# Substitutions in a nanobody against a SUI1 family translation initiation factor

Target, a SUI1 family protein from Chloroflexota: MSNNKTVWSSEEGDLRKKQSASHTKSLPPQQQTIYLHRETSGRNGTPVSLVKNLVLSAEDMKALAKKLKQQCGTGGTIKDGVIEIQGEHRQKIAEILMKLGYKVKIAGG

Starting nanobody (VHH): EVQLLESGGGEVQPGGSLRLSCAASGFTLSDDSDHWYRQAPGKQREWVSTILYGDLTLYASSVKGRFTISRDNAKNTLYLQMSSLRAEDTAVYYCAKVVFSKETWSTTQYWGQGTLVTVKP

Co-folded model of the target and the binder:
């Protein structure tokens, strides 16, 4: 009777690109595409995984960052609305974000 | 077979409280995310809250501080504790579960039938 079997992919949308303000209201995961980038920091070329295009309140951003650090077993920070996770963890981060309902694109090398 | 069944809706006065439940069957105890949505008459379905791993919680700004999402893994049941209810919270509330498949790198979303919450004006 009930519709309990629906296959649903994350929506791709033109969400607001500006999301660094501390007054940002969280958007539902299913309405967002999240971009994962890899950068290097410091002279040793240490990889950093960047989580971009999150539209979350400051509290929700902190909660997500804490969970990502816990799941990846490493440190990280939030800078200008971007979560930075030490190390190369983009695949694991993508899995976690997809479990939340986000659409995820891994960019860069 | 996967099923989600909401309960706990009803009428309540402004400022009142209700606890919604969503019993899940056919799912493995897992790291999947659980969500509450609501739909007021004549409006699009609106996200309310999400929980992942039992402790990562996210909330729409309109309900933050008044609603609490939680999950009892032993009973395979998702909850929404609603307090300080307002007329604008009147809606049919739906639970949803997002199941991730690593094999297909994709998600499937399952929905319950909804339970009506009416906050008298």
């Amino acid at each position: 009777m009930s519709n309990n079997k629906t296959v649903w992919s994350s929506e791709e949308g033109d969400l607001r690109k500006k999301q660094s303000a501390s007054h940002t209201k969280s958007l539902p995961p299913q309405q967002q595409t999240i971009y994962l980038h890899r950068e290097t920091s410091g002279r040793n070329g240490t990889p950093v995984s960047l989580v971009k295009n999150l539209v979350l309140s400051a509290e929700d951003m902190k909660a997500l960052a804490k969970k990502l650090k816990q799941q990846c077993g490493t440190g990280g920070t939030i800078k200008d609305g971007v979560i930075e996770i030490q190390g190369e963890h983009r695949q694991k981060i993508a899995e976690i974000l997809m479990k939340l309902g986000y659409k995820v694109k891994i960019a860069g090398g | 077979e996967v099923q989600l069944l909401e309960s706990g809706g009803g009428e309540v006065q402004p400022g009142g409280s209700l606890r919604l439940s969503c019993a899940a069957s056919g799912f493995t105890l897992s790291d999947d995310s659980d969500h509450w949505y609501r739909q007021a008459p004549g409006k699009q379905r609106e996200w309310v809250s999400t929980i992942l791993y039992g402790d990562l919680t996210l909330y729409a700004s309109s309900v933050k501080g008044r609603f609490t999402i939680s999950r009892d893994n032993a009973k395979n049941t998702l909850y929404l504790q609603m307090s300080s209810l307002r007329a604008e919270d009147t809606a049919v509330y739906y639970c949803a579960k997002v199941v991730f498949s690593k094999e297909t790198w994709s998600t499937t979303q399952y929905w319950g039938q909804g339970t009506l919450v009416t906050v008298k004006p």

The modelled site spanned two helical stretches of the target, around K67 and M98, and a loop around P29. The nanobody's CDR2 lay near K67, its CDR3 near M98, and its framework against the loop. Numbering is sequential along each chain, with no antibody scheme. All structures and binding outcomes here were predicted, not measured.

## The CDR2 edge and the M98 patch

In simulations of the complex, the L58V variant was predicted to bind more favorably than the starting design and became the current lead. Binder L58 had rested against target D60, whereas valine made no lasting contact. Binder H35 gained a hydrogen bond to the target's K99 backbone and binder W47 reached target Q30, although binder L56 left target L64. The benefit may therefore have been indirect.

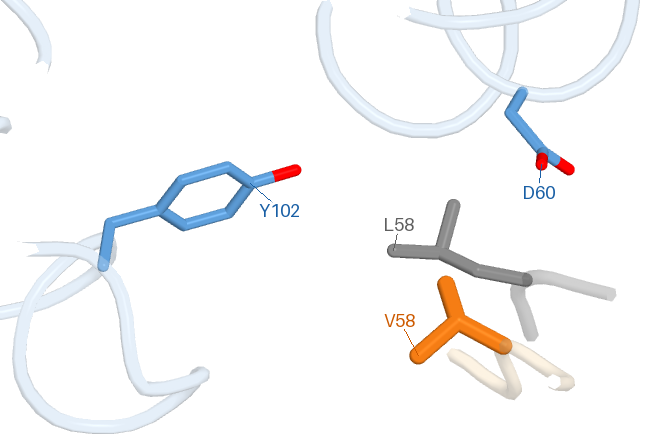
L58V near target D60 and Y102, with the old side chain gray, the new one orange and target residues blue. In every panel, a dashed line is a polar contact in that particular model; the description keeps to bonds found in a majority of the models.

Relative to the current lead, T107N made the predicted interaction weaker. Threonine had packed against target M98, while asparagine hydrogen-bonded to the backbone of target M98 and Y102. Binder K102 gained a salt bridge to target E95, but binder D31, H35 and Y53 lost hydrogen bonds to target K99, which probably outweighed the gains.

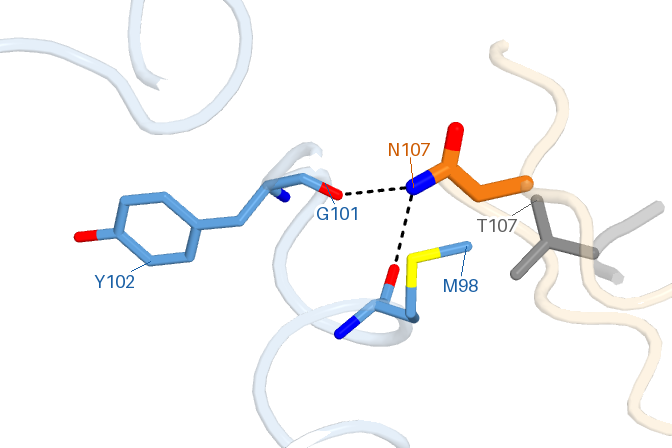
T107N beside target M98, G101 and Y102.

T107L was expected to lower affinity sharply. The variant could not be placed reliably on the target, so contacts cannot explain the result. Leucine branches farther from the backbone than threonine and may have fitted poorly beside target M98.

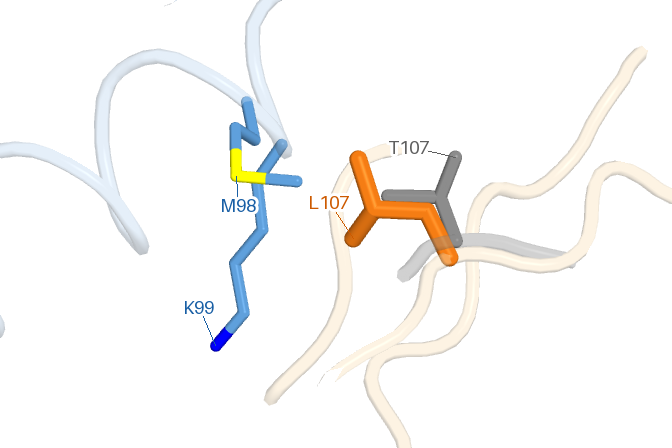
T107L laid onto the earlier design's pose, beside target M98 and K99.

Between the current lead and the T107I variant, neither was predicted to be the better binder, so threonine stayed. Isoleucine preserved the packing against target M98, though binder Y53 lost its contact with target K67. Both side chains branch at the beta carbon, suggesting that shape mattered more than the hydroxyl.

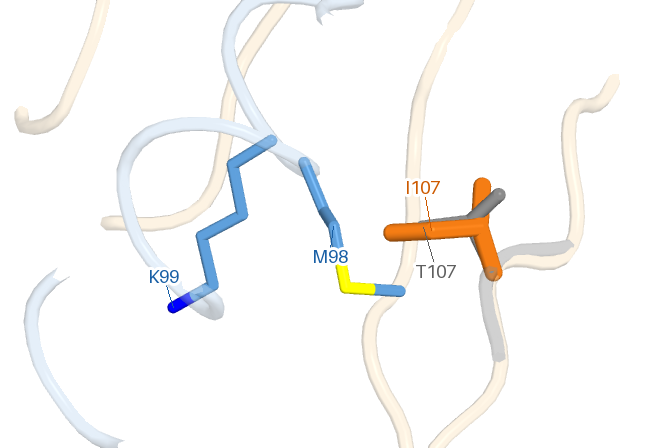
T107I beside target M98 and K99.

## CDR2 and CDR3 along the helices

Following G54I, the nanobody was predicted to bind much less tightly. Glycine had made no stable target contact. Isoleucine reached target Q71 and binder T50 met target L100, but the pose shifted and binder Y53 lost its hold on target K67 and K99. Glycine may allow a loop conformation that a bulky residue cannot adopt.

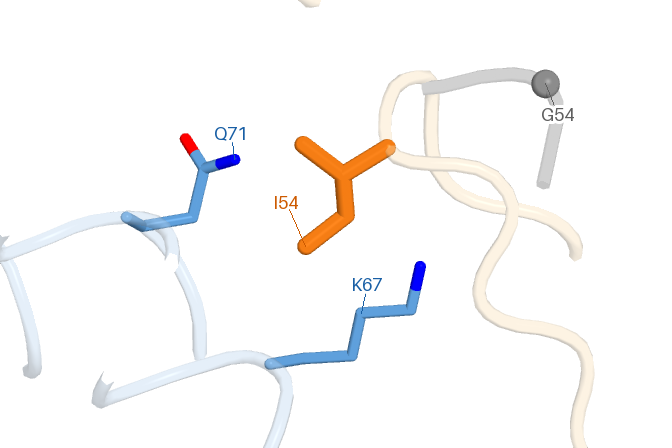
G54I near target K67 and Q71, with the old binder laid onto the new pose.

The F100K mutant was expected to bind far less avidly than the current lead. The binder's phenylalanine had covered target E95, M98 and K99, and the lysine variant yielded no dependable pose. Presumably this patch needed a broad nonpolar surface against the methionine and the hydrocarbon stems of its charged neighbors.

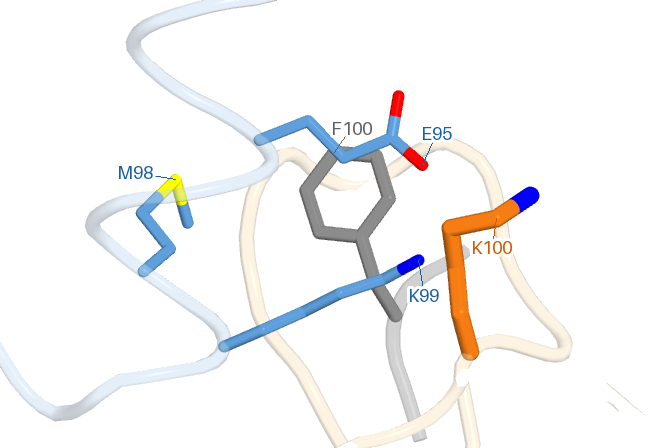
F100K laid onto the earlier design's pose, with target E95, M98 and K99.

In simulations, the L56I variant was computed to bind less favorably than the current lead. Binder L56 had touched target A63, K67 and L100, whereas isoleucine touched K67 and Q71. Contacts appeared elsewhere, including binder L52 against target I96, but the salt bridge from binder D55 to target K67 and the H35 hydrogen bond disappeared. Moving the branch point apparently disturbed the fit of CDR2.

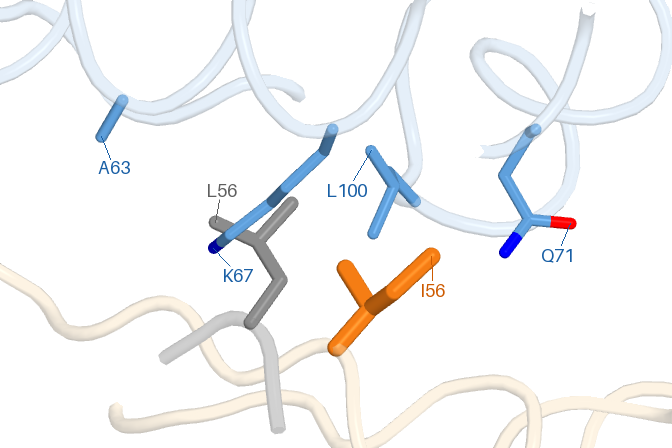
L56I among target A63, K67, Q71 and L100.

Relative to the current lead, D55Y made the modelled interaction much weaker. Aspartate's salt bridge to target K67 gave way to tyrosine packing against that lysine and hydrogen-bonding to target Q71. The pose moved, and binder H35 and Y53 lost their hydrogen bonds to target K99. The new contacts seemed a poor exchange for the charge pair.

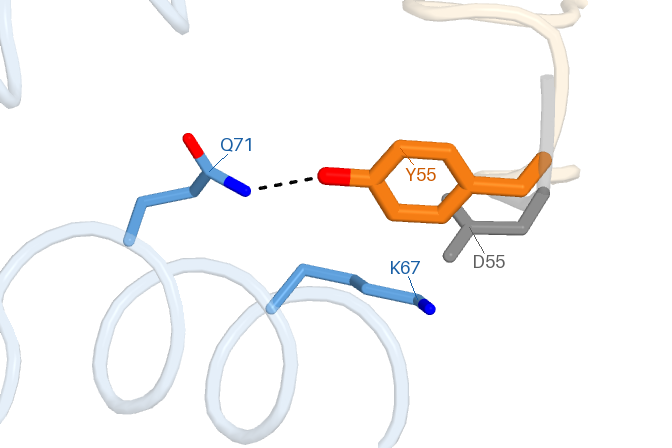
D55Y beside target K67 and Q71.

W105N was expected to reduce affinity greatly. Tryptophan had lain against target Q91, while asparagine only grazed target M98. A small polar amide probably could not replace the surface buried by the indole ring.

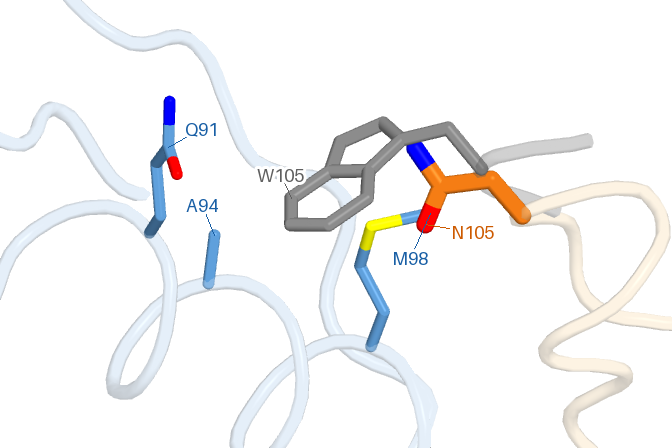
W105N near target Q91, A94 and M98.

Of the current lead and the Y53Q variant, the better predicted binder was the lead, by a wide margin. Tyrosine had packed against target K67, Q71 and K99 and hydrogen-bonded to K99. Glutamine offered only a backbone hydrogen bond to K67, and the shifted pose lacked the binder's D55 salt bridge and H35 hydrogen bond. The neutral amide apparently supplied little in return for the ring.

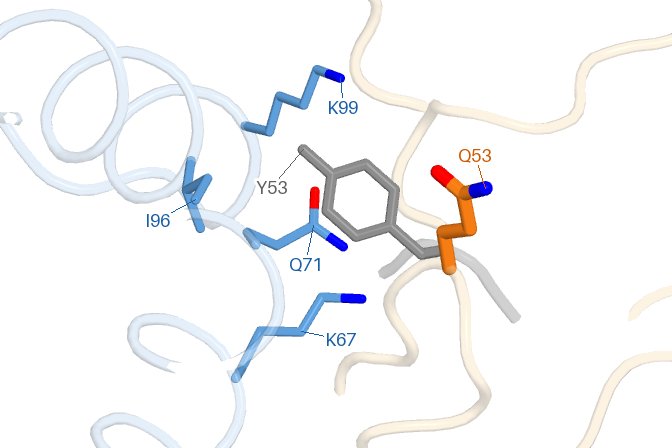
Y53Q among target K67, Q71, I96 and K99.

Following D55Q, the nanobody was computed to bind far less tightly. Glutamine lost the salt bridge to target K67 and found no lasting partner. The pose shifted, and binder K64 also lost its salt bridge to target E59. Together with D55Y, this pointed to a need for negative charge at position 55.

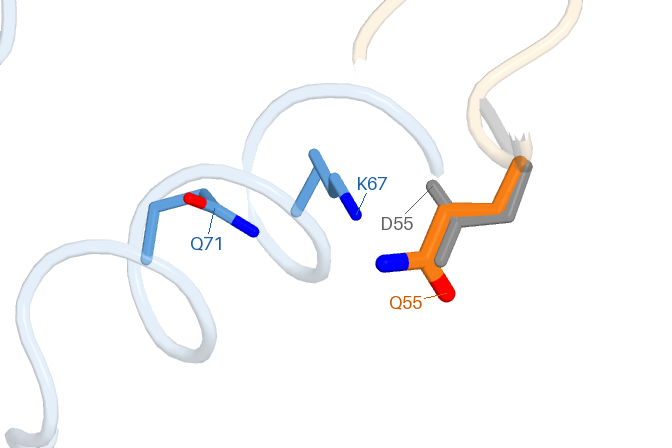
D55Q near target K67 and Q71, with the old binder laid onto the new pose.

The T107S mutant was expected to bind much less avidly than the current lead. Serine lost the contact with target M98, and binder H35 and Y53 lost their hydrogen bonds to target K99, despite some gains elsewhere. Serine keeps threonine's hydroxyl but lacks its methyl group, which strengthened the case for beta-branched packing.

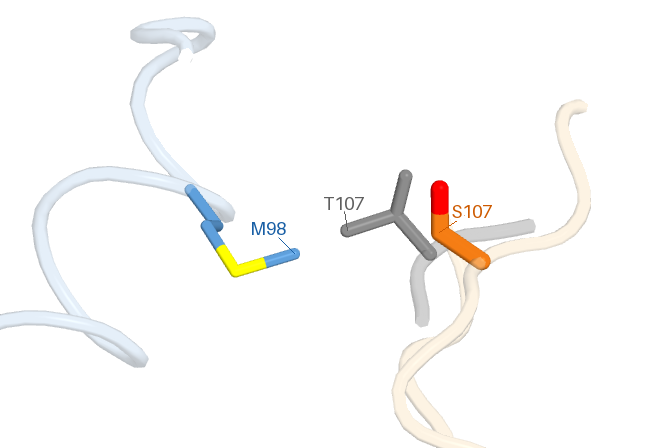
T107S beside target M98.

In simulations, the Y53D variant was predicted to bind more favorably than the current lead, and the substitution was carried forward with L58V. Aspartate gave up tyrosine's contacts with target Q71 and K99, but still packed against target K67 and added a salt bridge to it. Binder L52 also reached K67, while binder D31 came close to the like-charged target E95. A second carboxylate on K67 plausibly supplied what neutral glutamine could not.

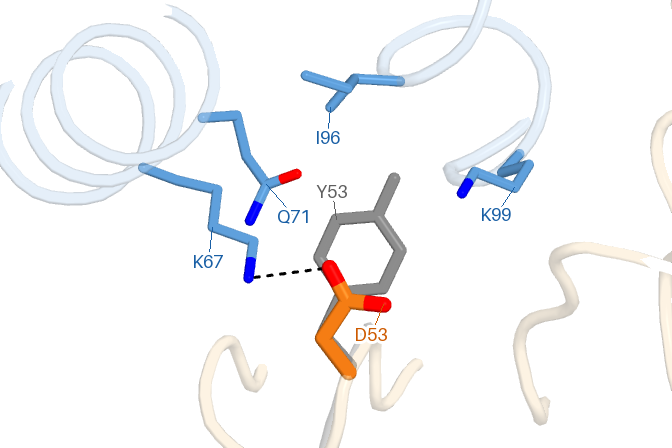
Y53D among target K67, Q71, I96 and K99.

## The flanks of CDR3 and CDR2

Relative to this new lead, T107N made the predicted interaction much weaker. Asparagine again traded packing against target M98 for hydrogen bonds to the backbone of target M98 and Y102. This time the pose shifted, and binder S33 and H35 lost contacts with target K99. In both backgrounds, the new bonds seemed to come at the expense of the grip on K99.

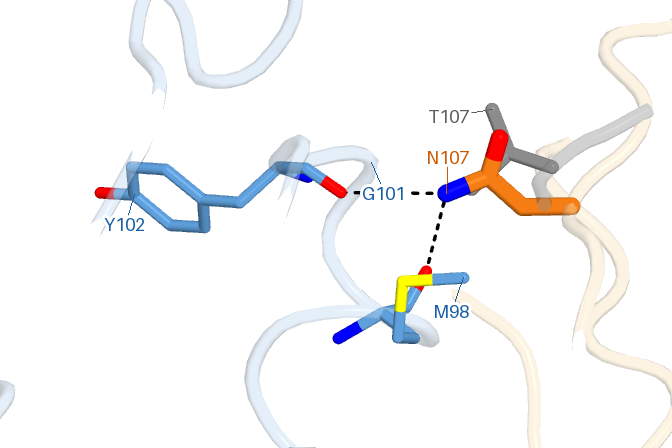
T107N near target M98, G101 and Y102, with the old binder laid onto the new pose.

V58F was expected to leave affinity about the same, and valine stayed. Unlike valine, phenylalanine reached the target's L56 and D60. The pose moved, adding contacts such as binder W105 against target A94 but removing the H35 hydrogen bond. The gains and losses may have cancelled.

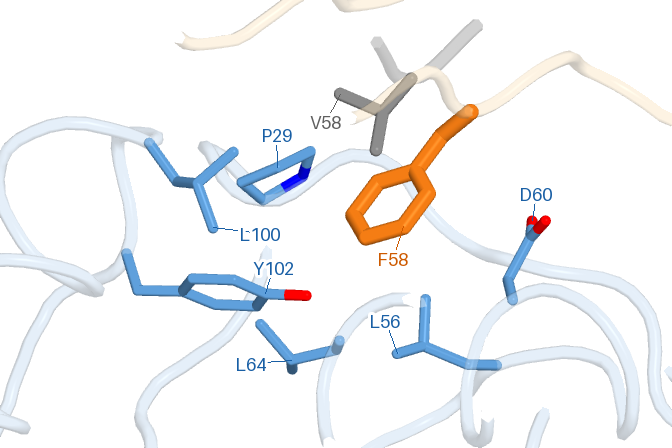
V58F with target P29, L56, D60, L64, L100 and Y102.

Between the current lead and the S106T variant, the predictions favored neither, so serine was kept. Both residues only brushed target M98, and binder H35 lost its packing against target L100 without evident cost. This position appeared peripheral.

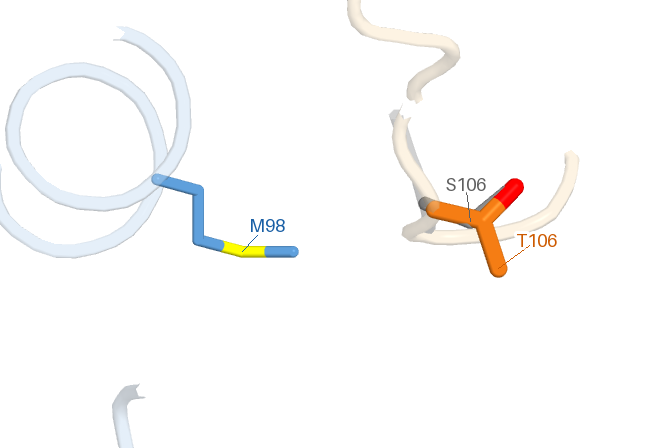
S106T near target M98.

Following Q109L, the nanobody was predicted to bind about as tightly as the current lead, which stayed unchanged. Neither glutamine nor leucine made a persistent target contact, so the added hydrophobic surface presumably had nothing to pack against.

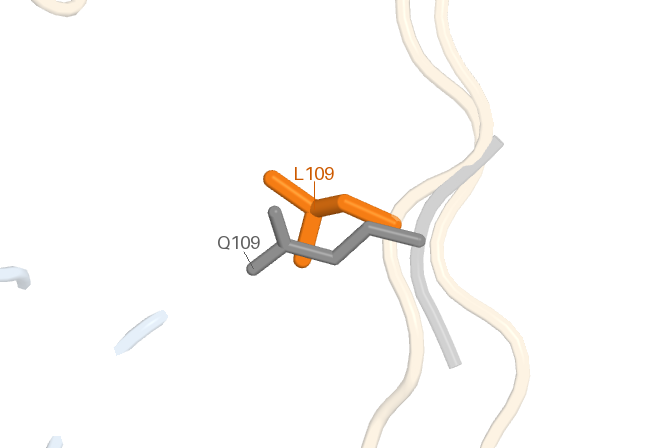
Q109L, with no target residue close enough to be drawn.

## The whole interface

The best design combined L58V and Y53D and was predicted to bind far better than the starting nanobody.

Final sequence: EVQLLESGGGEVQPGGSLRLSCAASGFTLSDDSDHWYRQAPGKQREWVSTILDGDLTVYASSVKGRFTISRDNAKNTLYLQMSSLRAEDTAVYYCAKVVFSKETWSTTQYWGQGTLVTVKP

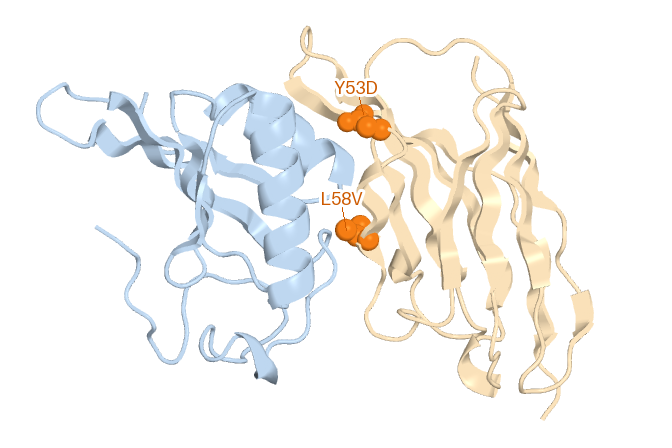
The final complex, with the target pale blue, the binder pale orange and the L58V and Y53D side chains as orange spheres.

The predictions favored aspartates at binder positions 53 and 55, both paired with target K67, with glycine between them and leucine at 56. Along the target's Q91 to K99 stretch, they favored the binder's aromatic F100 and W105, plus a beta-branched threonine or isoleucine at 107. Valine or phenylalanine served at 58, while 106 and 109 tolerated the substitutions tried.

Other modelled contacts were never tested by substitution: binder S33 and H35 on the target's K99 backbone, binder Y37 and W47 on the loop around target P29, and binder K64 on target E59 and D60.

The predictions argued against removing the charge at 55, putting isoleucine at 54 or 56, placing glutamine at 53, or replacing the aromatics at 100 and 105 with polar residues. At 107 they disfavored serine, leucine and asparagine, even when the change added hydrogen bonds.